# Tuning a helical minibinder against an ester cyclase

The starting design was a 76-residue minibinder that laid its second and third helices against a methionine-rich surface of an ester cyclase from Actinomycetota.

Target sequence: MTTPDENAAIARELIQRVLNEGDIGFAEKTLSEDYVEKTPMPGGTADKAGAIAMFQMMRSQTPDMRIDVHDVIASRDKVAVHSTLKGTDTNGFMQGMAPTGKPFTVEAIDVFTFDANGQNTEHYGVYDMMGAMAQLGLMPMPGMS

Starting binder: GEVREIILEELEIFREEMEKKDVLSGDELWSFLYFAGSTVGEKLDKLGISREEQREIIREIFEEIYELYLEMRRRR

This is the structural model for those sequences.
């Protein structure tokens, strides 16, 4: 049975290896077959295949993306991660729109749930996408709630 | 024109979708804008509008949707 500290290490490794480095094989090993995404992207599916497709799409849309982890809090079977995704809008931040060429950041909170074997069974995320859109000039600046 | 009709249609769709909801959250706004951008982009492609001009039109739609969103939240 994995401990909260071991789960925290797995969560950090998922972010670093899969999202920052593109090691999709690590995601395939670490996400359980019954994985559920509680907050899929618009148009995405809530299963393991949907999550892997999302990871690949993120890297394709923002090839220079880098996620910096700031804080990790683990208790029982859950790990919460506060991070910032940084990137440049070279391929289109919104599907179907011309890219702005501008840099952006997305503040993120991710919550991972792990089973006793250390597999990731569930994920929930909150992302400041409206803030990123404002940075890119696609929305009005401050006061968005 | 045809572009103006697209803008007005998206605003009407937004209003109708959001009136069904008890609470208007930033997540609901983001989800709508995500699909609206793609939907409008396809319609503007059919009109032969350049992608750079499409971005400006879609930005205008987003600003009007955001203004309407704030107005609808204030009424609740």
């Amino acid at each position: 049975m994995t401990t909260p500290d071991e789960n925290a290490a797995i969560a950090r490794e998922l972010i670093q290896r899969v999202l920052n480095e593109g090691d999709i094989g690590f995601a395939e090993k670490t996400l359980s077959e019954d994985y559920v995404e509680k907050t899929p992207m618009p148009g995405g599916t809530a299963d393991k295949a949907g999550a892997i497709a999302m990871f690949q799409m993120m890297r394709s849309q923002t090839p220079d993306m880098r996620i910096d982890v700031h804080d990790v809090i683990a208790s029982r079977d859950k790990v919460a991660v506060h991070s910032t995704l940084k990137g440049t809008d070279t391929n289109g931040f919104m599907q179907g729109m011309a890219p702005t060429g501008k840099p952006f950041t997305v503040e993120a909170i991710d919550v991972f749930t792990f089973d006793a074997n250390g597999q990731n069974t569930e994920h929930y995320g909150v992302y400041d996408m409206m803030g990123a859109m404002a940075q890119l000039g696609l929305m009005p600046m401050p006061g968005m709630s | 024109g045809e572009v103006r009709e697209i803008i007005l249609e998206e605003l009407e769709i937004f209003r109708e979708e959001m009136e069904k909801k008890d609470v208007l959250s930033g997540d609901e706004l983001w989800s709508f804008l995500y699909f609206a951008g793609s939907t409008v982009g396809e319609k503007l492609d059919k009109l032969g509008i350049s992608r750079e001009e499409q971005r400006e039109i879609i930005r205008e739609i987003f600003e009007e949707i955001y203004e309407l969103y704030l107005e609808m939240r204030r009424r609740r």

On binder helix 2, L29, W30 and L33 gathered around the target's helical M130, with W30 also reaching target F93, M94, M129 and M133. Binder Y34 and F35 met the target loop at P42. On helix 3, R55 hydrogen-bonded to the backbone of target A98 and P99, while I58, R59, F62 and Y66 covered a patch that included target M97, L138, M139 and P140.

Each trial was made on the best design so far, called the parent sequence, and compared with it. All structures and effects described here are predictions from a model, and none was checked in the lab.

## Trial 1: W30F

W30F was predicted to be beneficial. The smaller ring on helix 2 kept tryptophan's contacts with target M94, M129, M130 and M133 and traded F93 for P42, while binder Y34 picked up target Q95. Flexible methionine side chains mould well around aromatic rings, and phenylalanine may simply have fitted this cluster better. The mutation was carried forward.

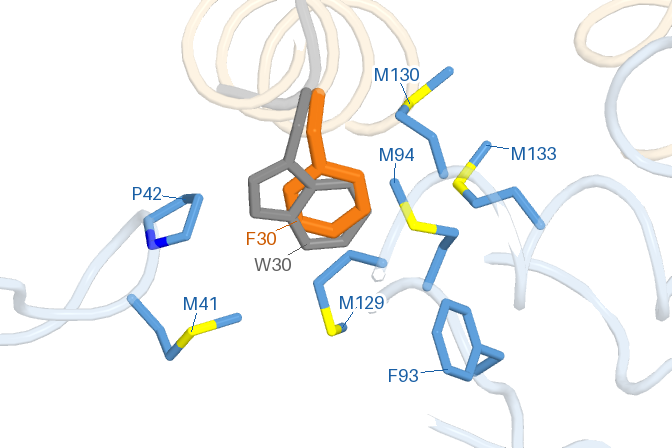
W30F, with the old side chain in gray, the new one in orange, and target M41, P42, F93, M94, M129, M130 and M133 in blue. The close-ups each come from a single predicted structure, whose polar contacts are dashed; some don't hold up in repeat predictions, and the text doesn't count them.

## Trial 2: E52R

The charge reversal E52R on helix 3 was predicted to be neutral and was not kept. Either side chain only grazed target A98, so the charge probably had little to act on.

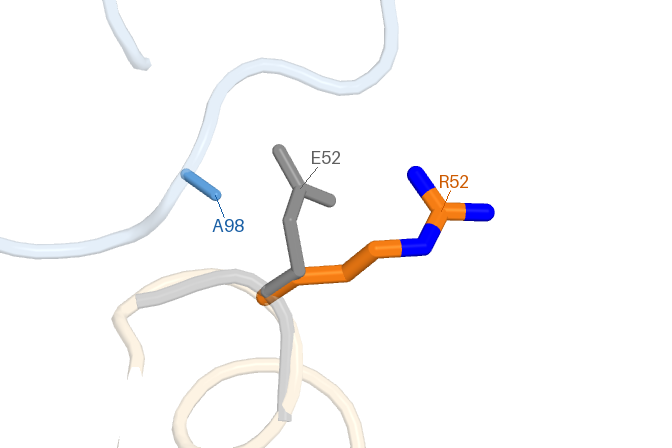
E52R beside target A98.

## Trial 3: R51N

With R51N on helix 3, the design was less likely to bind, by the model. Arginine had hydrogen-bonded to the backbone of target G96, whereas asparagine rested against target A98. Binder Y34 also lost its hold on target Q95, and binder R55 its bond to A98. New hydrogen bonds from binder S38 and R59 to the backbone of target Q95 and G137, respectively, apparently did not compensate. Asparagine was probably too short to reach G96, and R51 stayed.

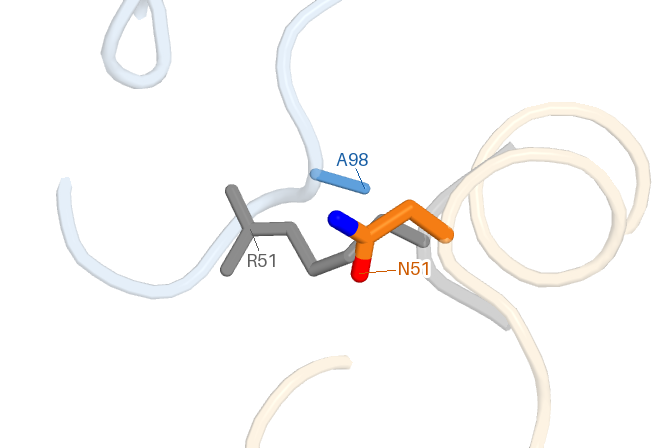
R51N near target A98, with the old binder laid onto the new pose.

## Trial 4: E63R

E63R, further along helix 3, came out neutral in the prediction. Glutamate had leaned on target P140 and arginine hardly reached it, which suggests that this contact contributed little. The parent sequence was unchanged.

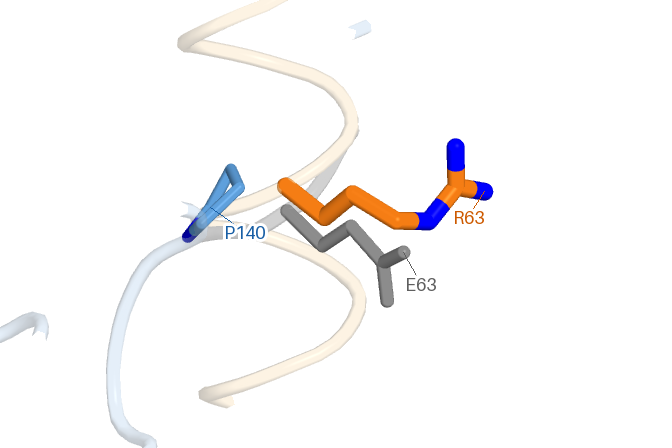
E63R beside target P140.

## Trial 5: G37A

By the model, G37A made the design more likely to bind. Glycine had no lasting contact with the target, but the alanine methyl group met target M97. Alanine also favors a helical backbone, so both added hydrophobic contact and a steadier helix 2 may have helped. A37 joined F30 in the parent sequence.

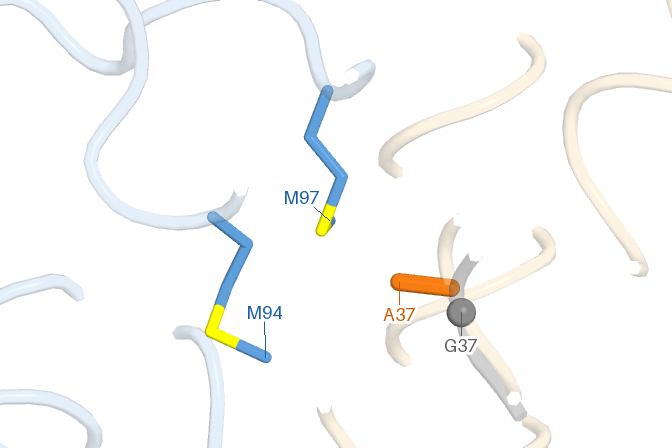
G37A with target M94 and M97.

## Trial 6: R73K

The prediction for R73K was neutral, and the mutation was set aside. In this background, neither arginine nor lysine at the far end of helix 3 engaged the target consistently.

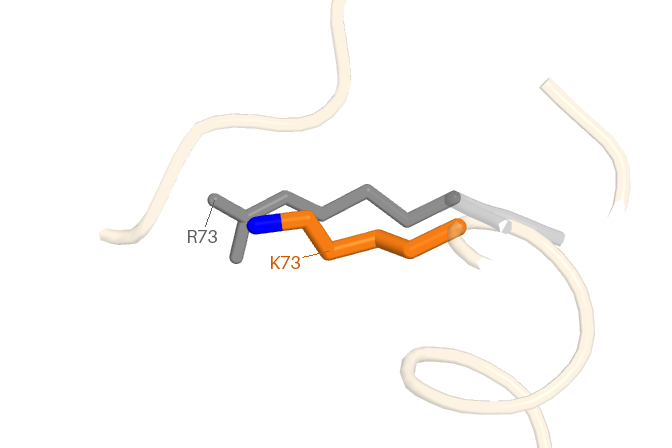
R73K, with no target residue near enough to draw.

## Trial 7: E56D

E56D left the design about as likely to bind, by the model, and was not adopted. It shortened a helix 3 side chain while preserving its charge, and neither version made a persistent target contact.

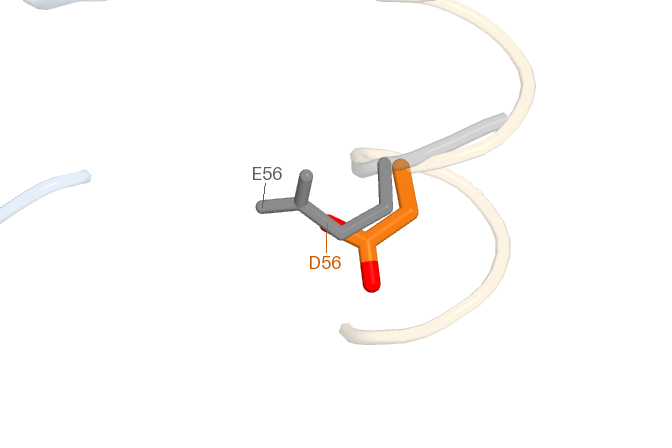
E56D, with no target residue close enough to be shown.

## Trial 8: R59K

R59K on helix 3 was predicted to be neutral. Arginine lay against target G137 and L138, while lysine kept the L138 contact and hydrogen-bonded to the G137 backbone. Both have a long aliphatic stem that can cover a leucine, which may explain the even trade. R59 was retained.

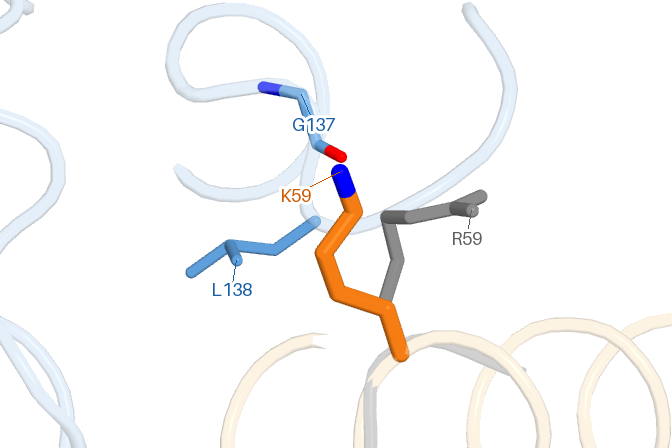
R59K with target G137 and L138.

## Trial 9: G41S

The helix 2 mutation G41S was predicted to be beneficial. Where glycine had offered no stable contact, serine touched target G96 and hydrogen-bonded to its backbone. A glycine in a target loop leaves its backbone accessible, which plausibly suits a small polar partner. The parent sequence now carried W30F + G37A + G41S.

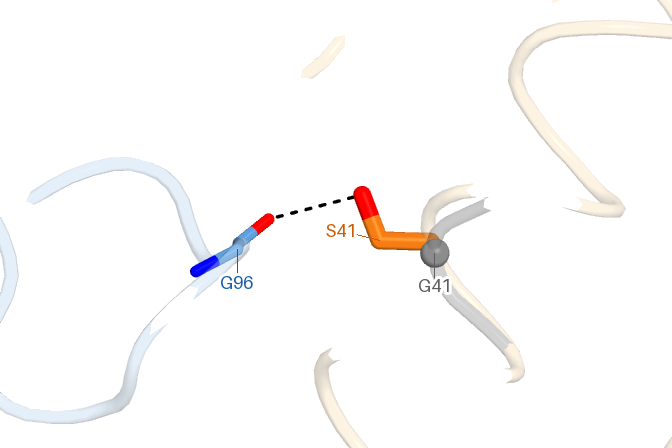
G41S beside target G96.

## Trial 10: R55K

R55K was predicted to be deleterious and was dropped. From helix 3, arginine had contacted target M97, T100 and L138 and bonded to the backbone of A98 and P99. Lysine kept the P99 bond and otherwise only rested on A98. Since the charge was unchanged, the loss probably reflected arginine's broad guanidinium group, which can bridge neighboring carbonyls while lying against other residues.

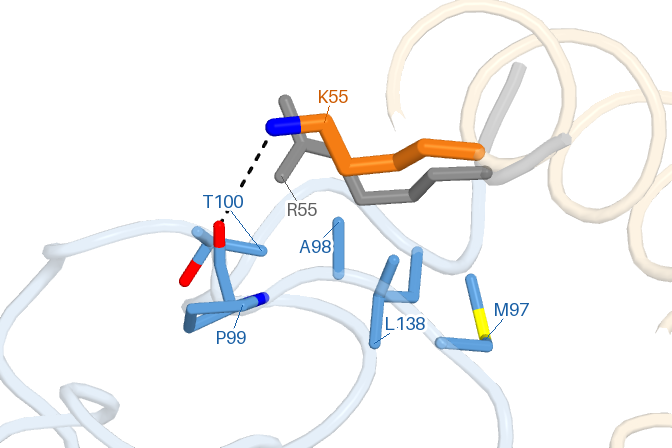
R55K among target M97, A98, P99, T100 and L138.

## Trial 11: R59K

Tried again with S41 in place, R59K was predicted to be neutral. Lysine once more held target L138 and added a bond to the G137 backbone, a reminder that an extra hydrogen bond need not bring a net gain. The parent sequence stood.

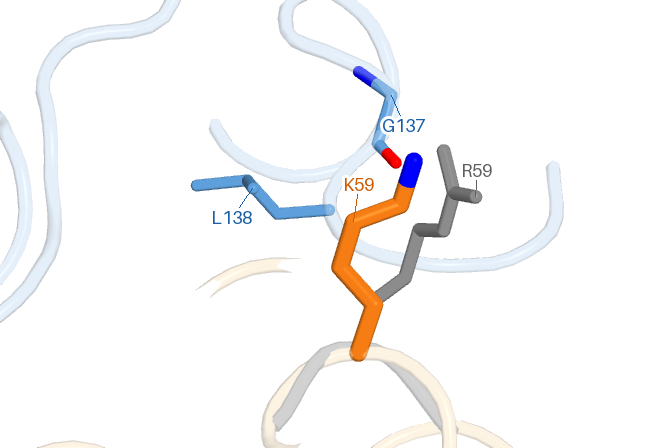
R59K next to target G137 and L138.

## Trial 12: S31Y + L33M + R55M + Y66H

Together, S31Y + L33M + R55M + Y66H made the design far less likely to bind, by the model, and were discarded. The variant could not be placed reliably, so its contacts are unknown. In the parent sequence, S31 had skimmed target P42, L33 had met target M130, M133 and M139, and Y66 had covered target M139 and P140. Methionine cannot reproduce the side-chain hydrogen bonds of binder R55, but that is only one possible cause.

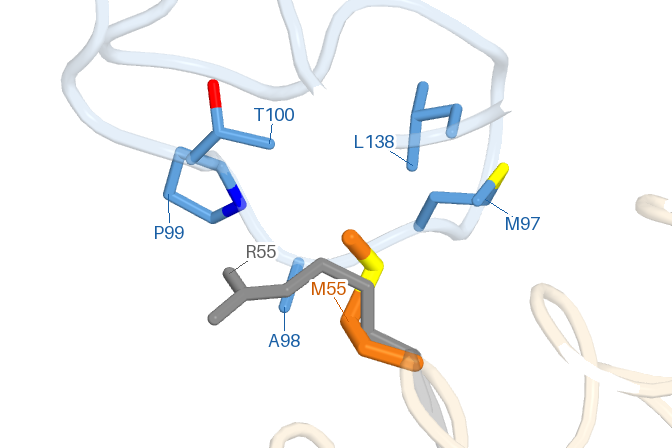
R55M with target M97, A98, P99, T100 and L138.

## Trial 13: F62M

On its own, F62M was predicted to be strongly deleterious. The ring on helix 3 had spanned target M94, M97, M133 and M139, and methionine kept all of these but M97. That modest change in contacts hardly conveys the size of the penalty. A rigid, flat ring probably filled this flexible pocket better than another flexible chain could. F62 stayed.

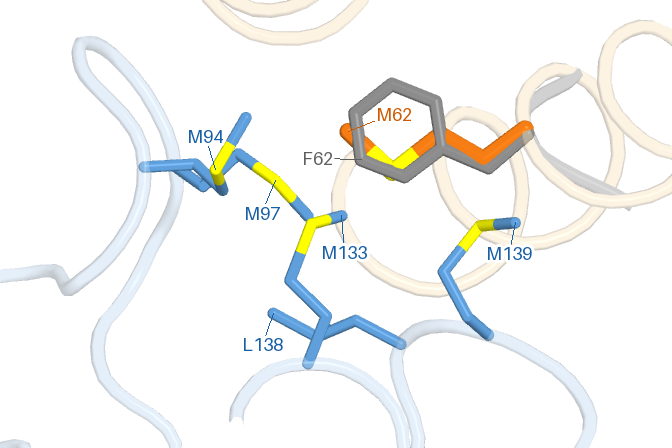
F62M amid target M94, M97, M133, L138 and M139.

## Trial 14: Y34L + S41G + E52R + Y66F

The combination Y34L + S41G + E52R + Y66F was much less likely to bind, by the model, and was rejected. No trustworthy bound arrangement emerged. The mutations removed the binder Y34 side chain that had contacted target P42 and M94 and bonded to Q95, reversed the earlier serine gain, and took the hydroxyl off the ring facing target M139 and P140. E52R alone had looked neutral, but the blame cannot be divided from this result.

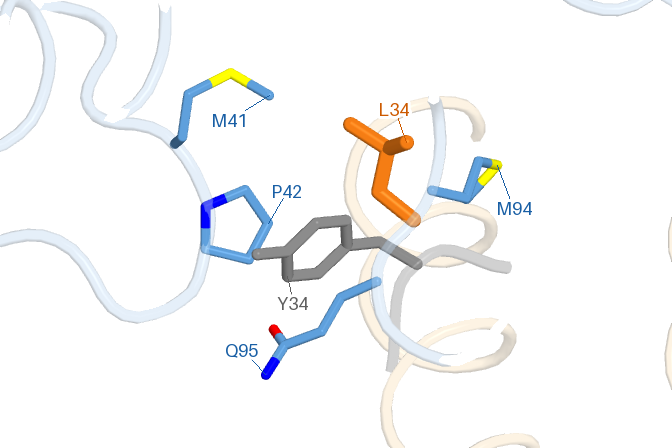
Y34L with target M41, P42, M94 and Q95.

## Trial 15: L33Y

L33Y on helix 2 was predicted to be deleterious, so leucine remained. Tyrosine still met target M130 and M133 but no longer M139. Binder F62 also lost target M139, and binder Y34 lost its bond to target Q95, suggesting that the bulkier side chain disturbed its neighbors.

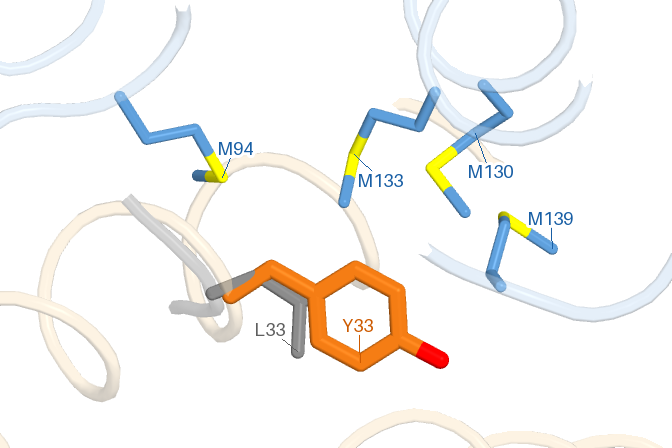
L33Y with target M94, M130, M133 and M139.

## Trial 16: G26A + L29I + R55P + R59Y

The prediction for G26A + L29I + R55P + R59Y was strongly deleterious, and none was kept. Binder A26, like the glycine, only brushed target M130, and I29 held it more loosely than leucine had. Binder Y59 kept target L138 and added M97, while contacts along helix 2 shifted. Binder P55 touched target M97 and A98 without arginine's hydrogen bonds. Proline also tends to break helices, making it a reasonable suspect, though it was not tested alone.

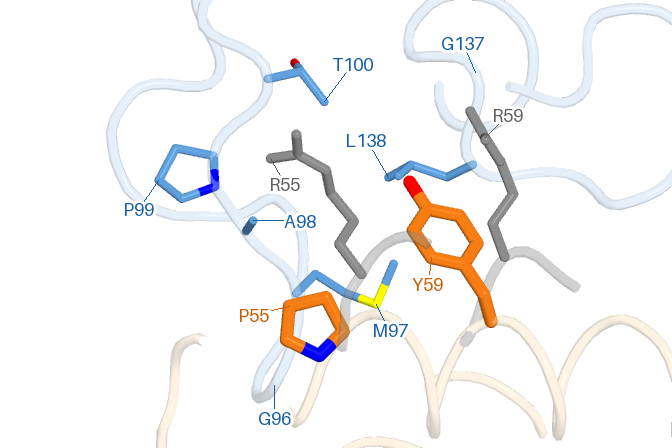
R55P + R59Y with target G96 through T100, G137 and L138.

## Trial 17: S31N + F35Q + R51K + R73K

With S31N + F35Q + R51K + R73K, the design was more likely to bind, by the model, and became the parent sequence. Binder N31 settled against target P42, Q35 largely gave up phenylalanine's contacts with target P42 and G43, K51 preserved the bond to the target G96 backbone, and K73 stayed clear.

Elsewhere, binder Y34 gained target M41 but lost its bond to Q95, and binder A37 gained target M94. Binder F30 and L33 let go of target P42 and M133, respectively. R73K alone had looked neutral, and no single mutation can take the credit.

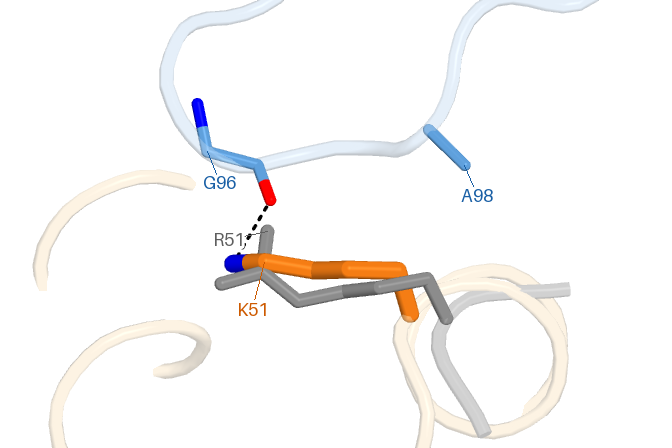
R51K with target G96 and A98.

## Trial 18: L33Y

On the updated parent sequence, L33Y was predicted to be deleterious and was left out. This time tyrosine kept target M130 and M139 and added M133, so the contacts do not explain the result. Taken together, both attempts suggest that leucine's smaller, wholly nonpolar side chain suited the site better.

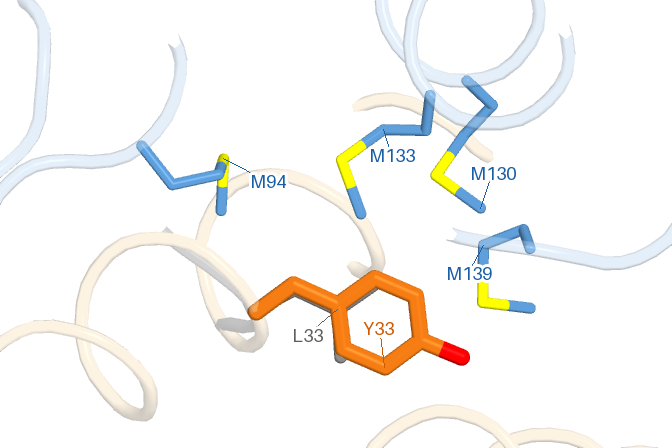
L33Y beside target M94, M130, M133 and M139.

## Trial 19: N31V + E52Y + R59L + F62M

By the model, N31V + E52Y + R59L + F62M left the design far less likely to bind, and the set was not carried forward. Binder V31 and L59 maintained the contacts with target P42 and L138, and Y52 moved onto target A98. Binder M62, however, kept only target M97 and M133, losing M94, L138 and M139. Given its large penalty alone, F62M was probably a major contributor.

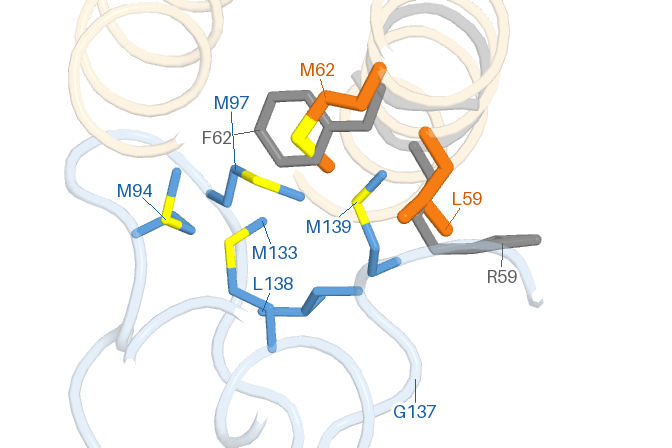
F62M + R59L with target M94, M97, M133, G137, L138 and M139.

## The final design

The best design overall came from trial 17 and carried W30F + S31N + F35Q + G37A + G41S + R51K + R73K. By the model, it was far more likely to bind than the starting design, and its interface was predicted with confidence.

Final binder: GEVREIILEELEIFREEMEKKDVLSGDELFNFLYQAASTVSEKLDKLGISKEEQREIIREIFEEIYELYLEMKRRR

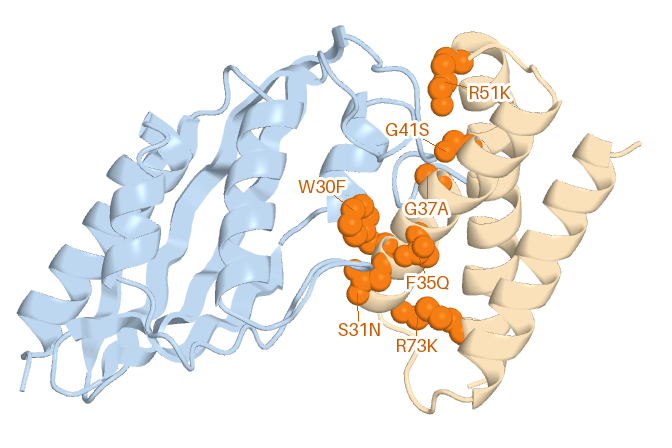
The whole final complex, with the target in pale blue, the binder in pale orange, and side chains that differ from the start as orange spheres.

## What this target wants from a binder

The predictions favored well-fitted hydrophobic side chains against the target's methionines: phenylalanine at binder positions 30 and 62, leucine at 33 and alanine at 37. Binder L29, Y34, I58 and Y66 completed that surface, although none was varied alone.

Along the target loop from G96 to P99, they favored side chains able to hydrogen-bond to backbone. That meant arginine at binder position 55 and a long donor, arginine or lysine, at 51. Serine was preferred to glycine at binder position 41, though in the final model it touched target G96 without the hydrogen bond. Binder positions 52, 56, 59, 63 and 73 tolerated the single mutations tried.

The predictions argued against bulkier aromatics at binder positions 30 and 33, a short side chain such as asparagine at 51, lysine in place of R55, and especially methionine in place of the ring at 62.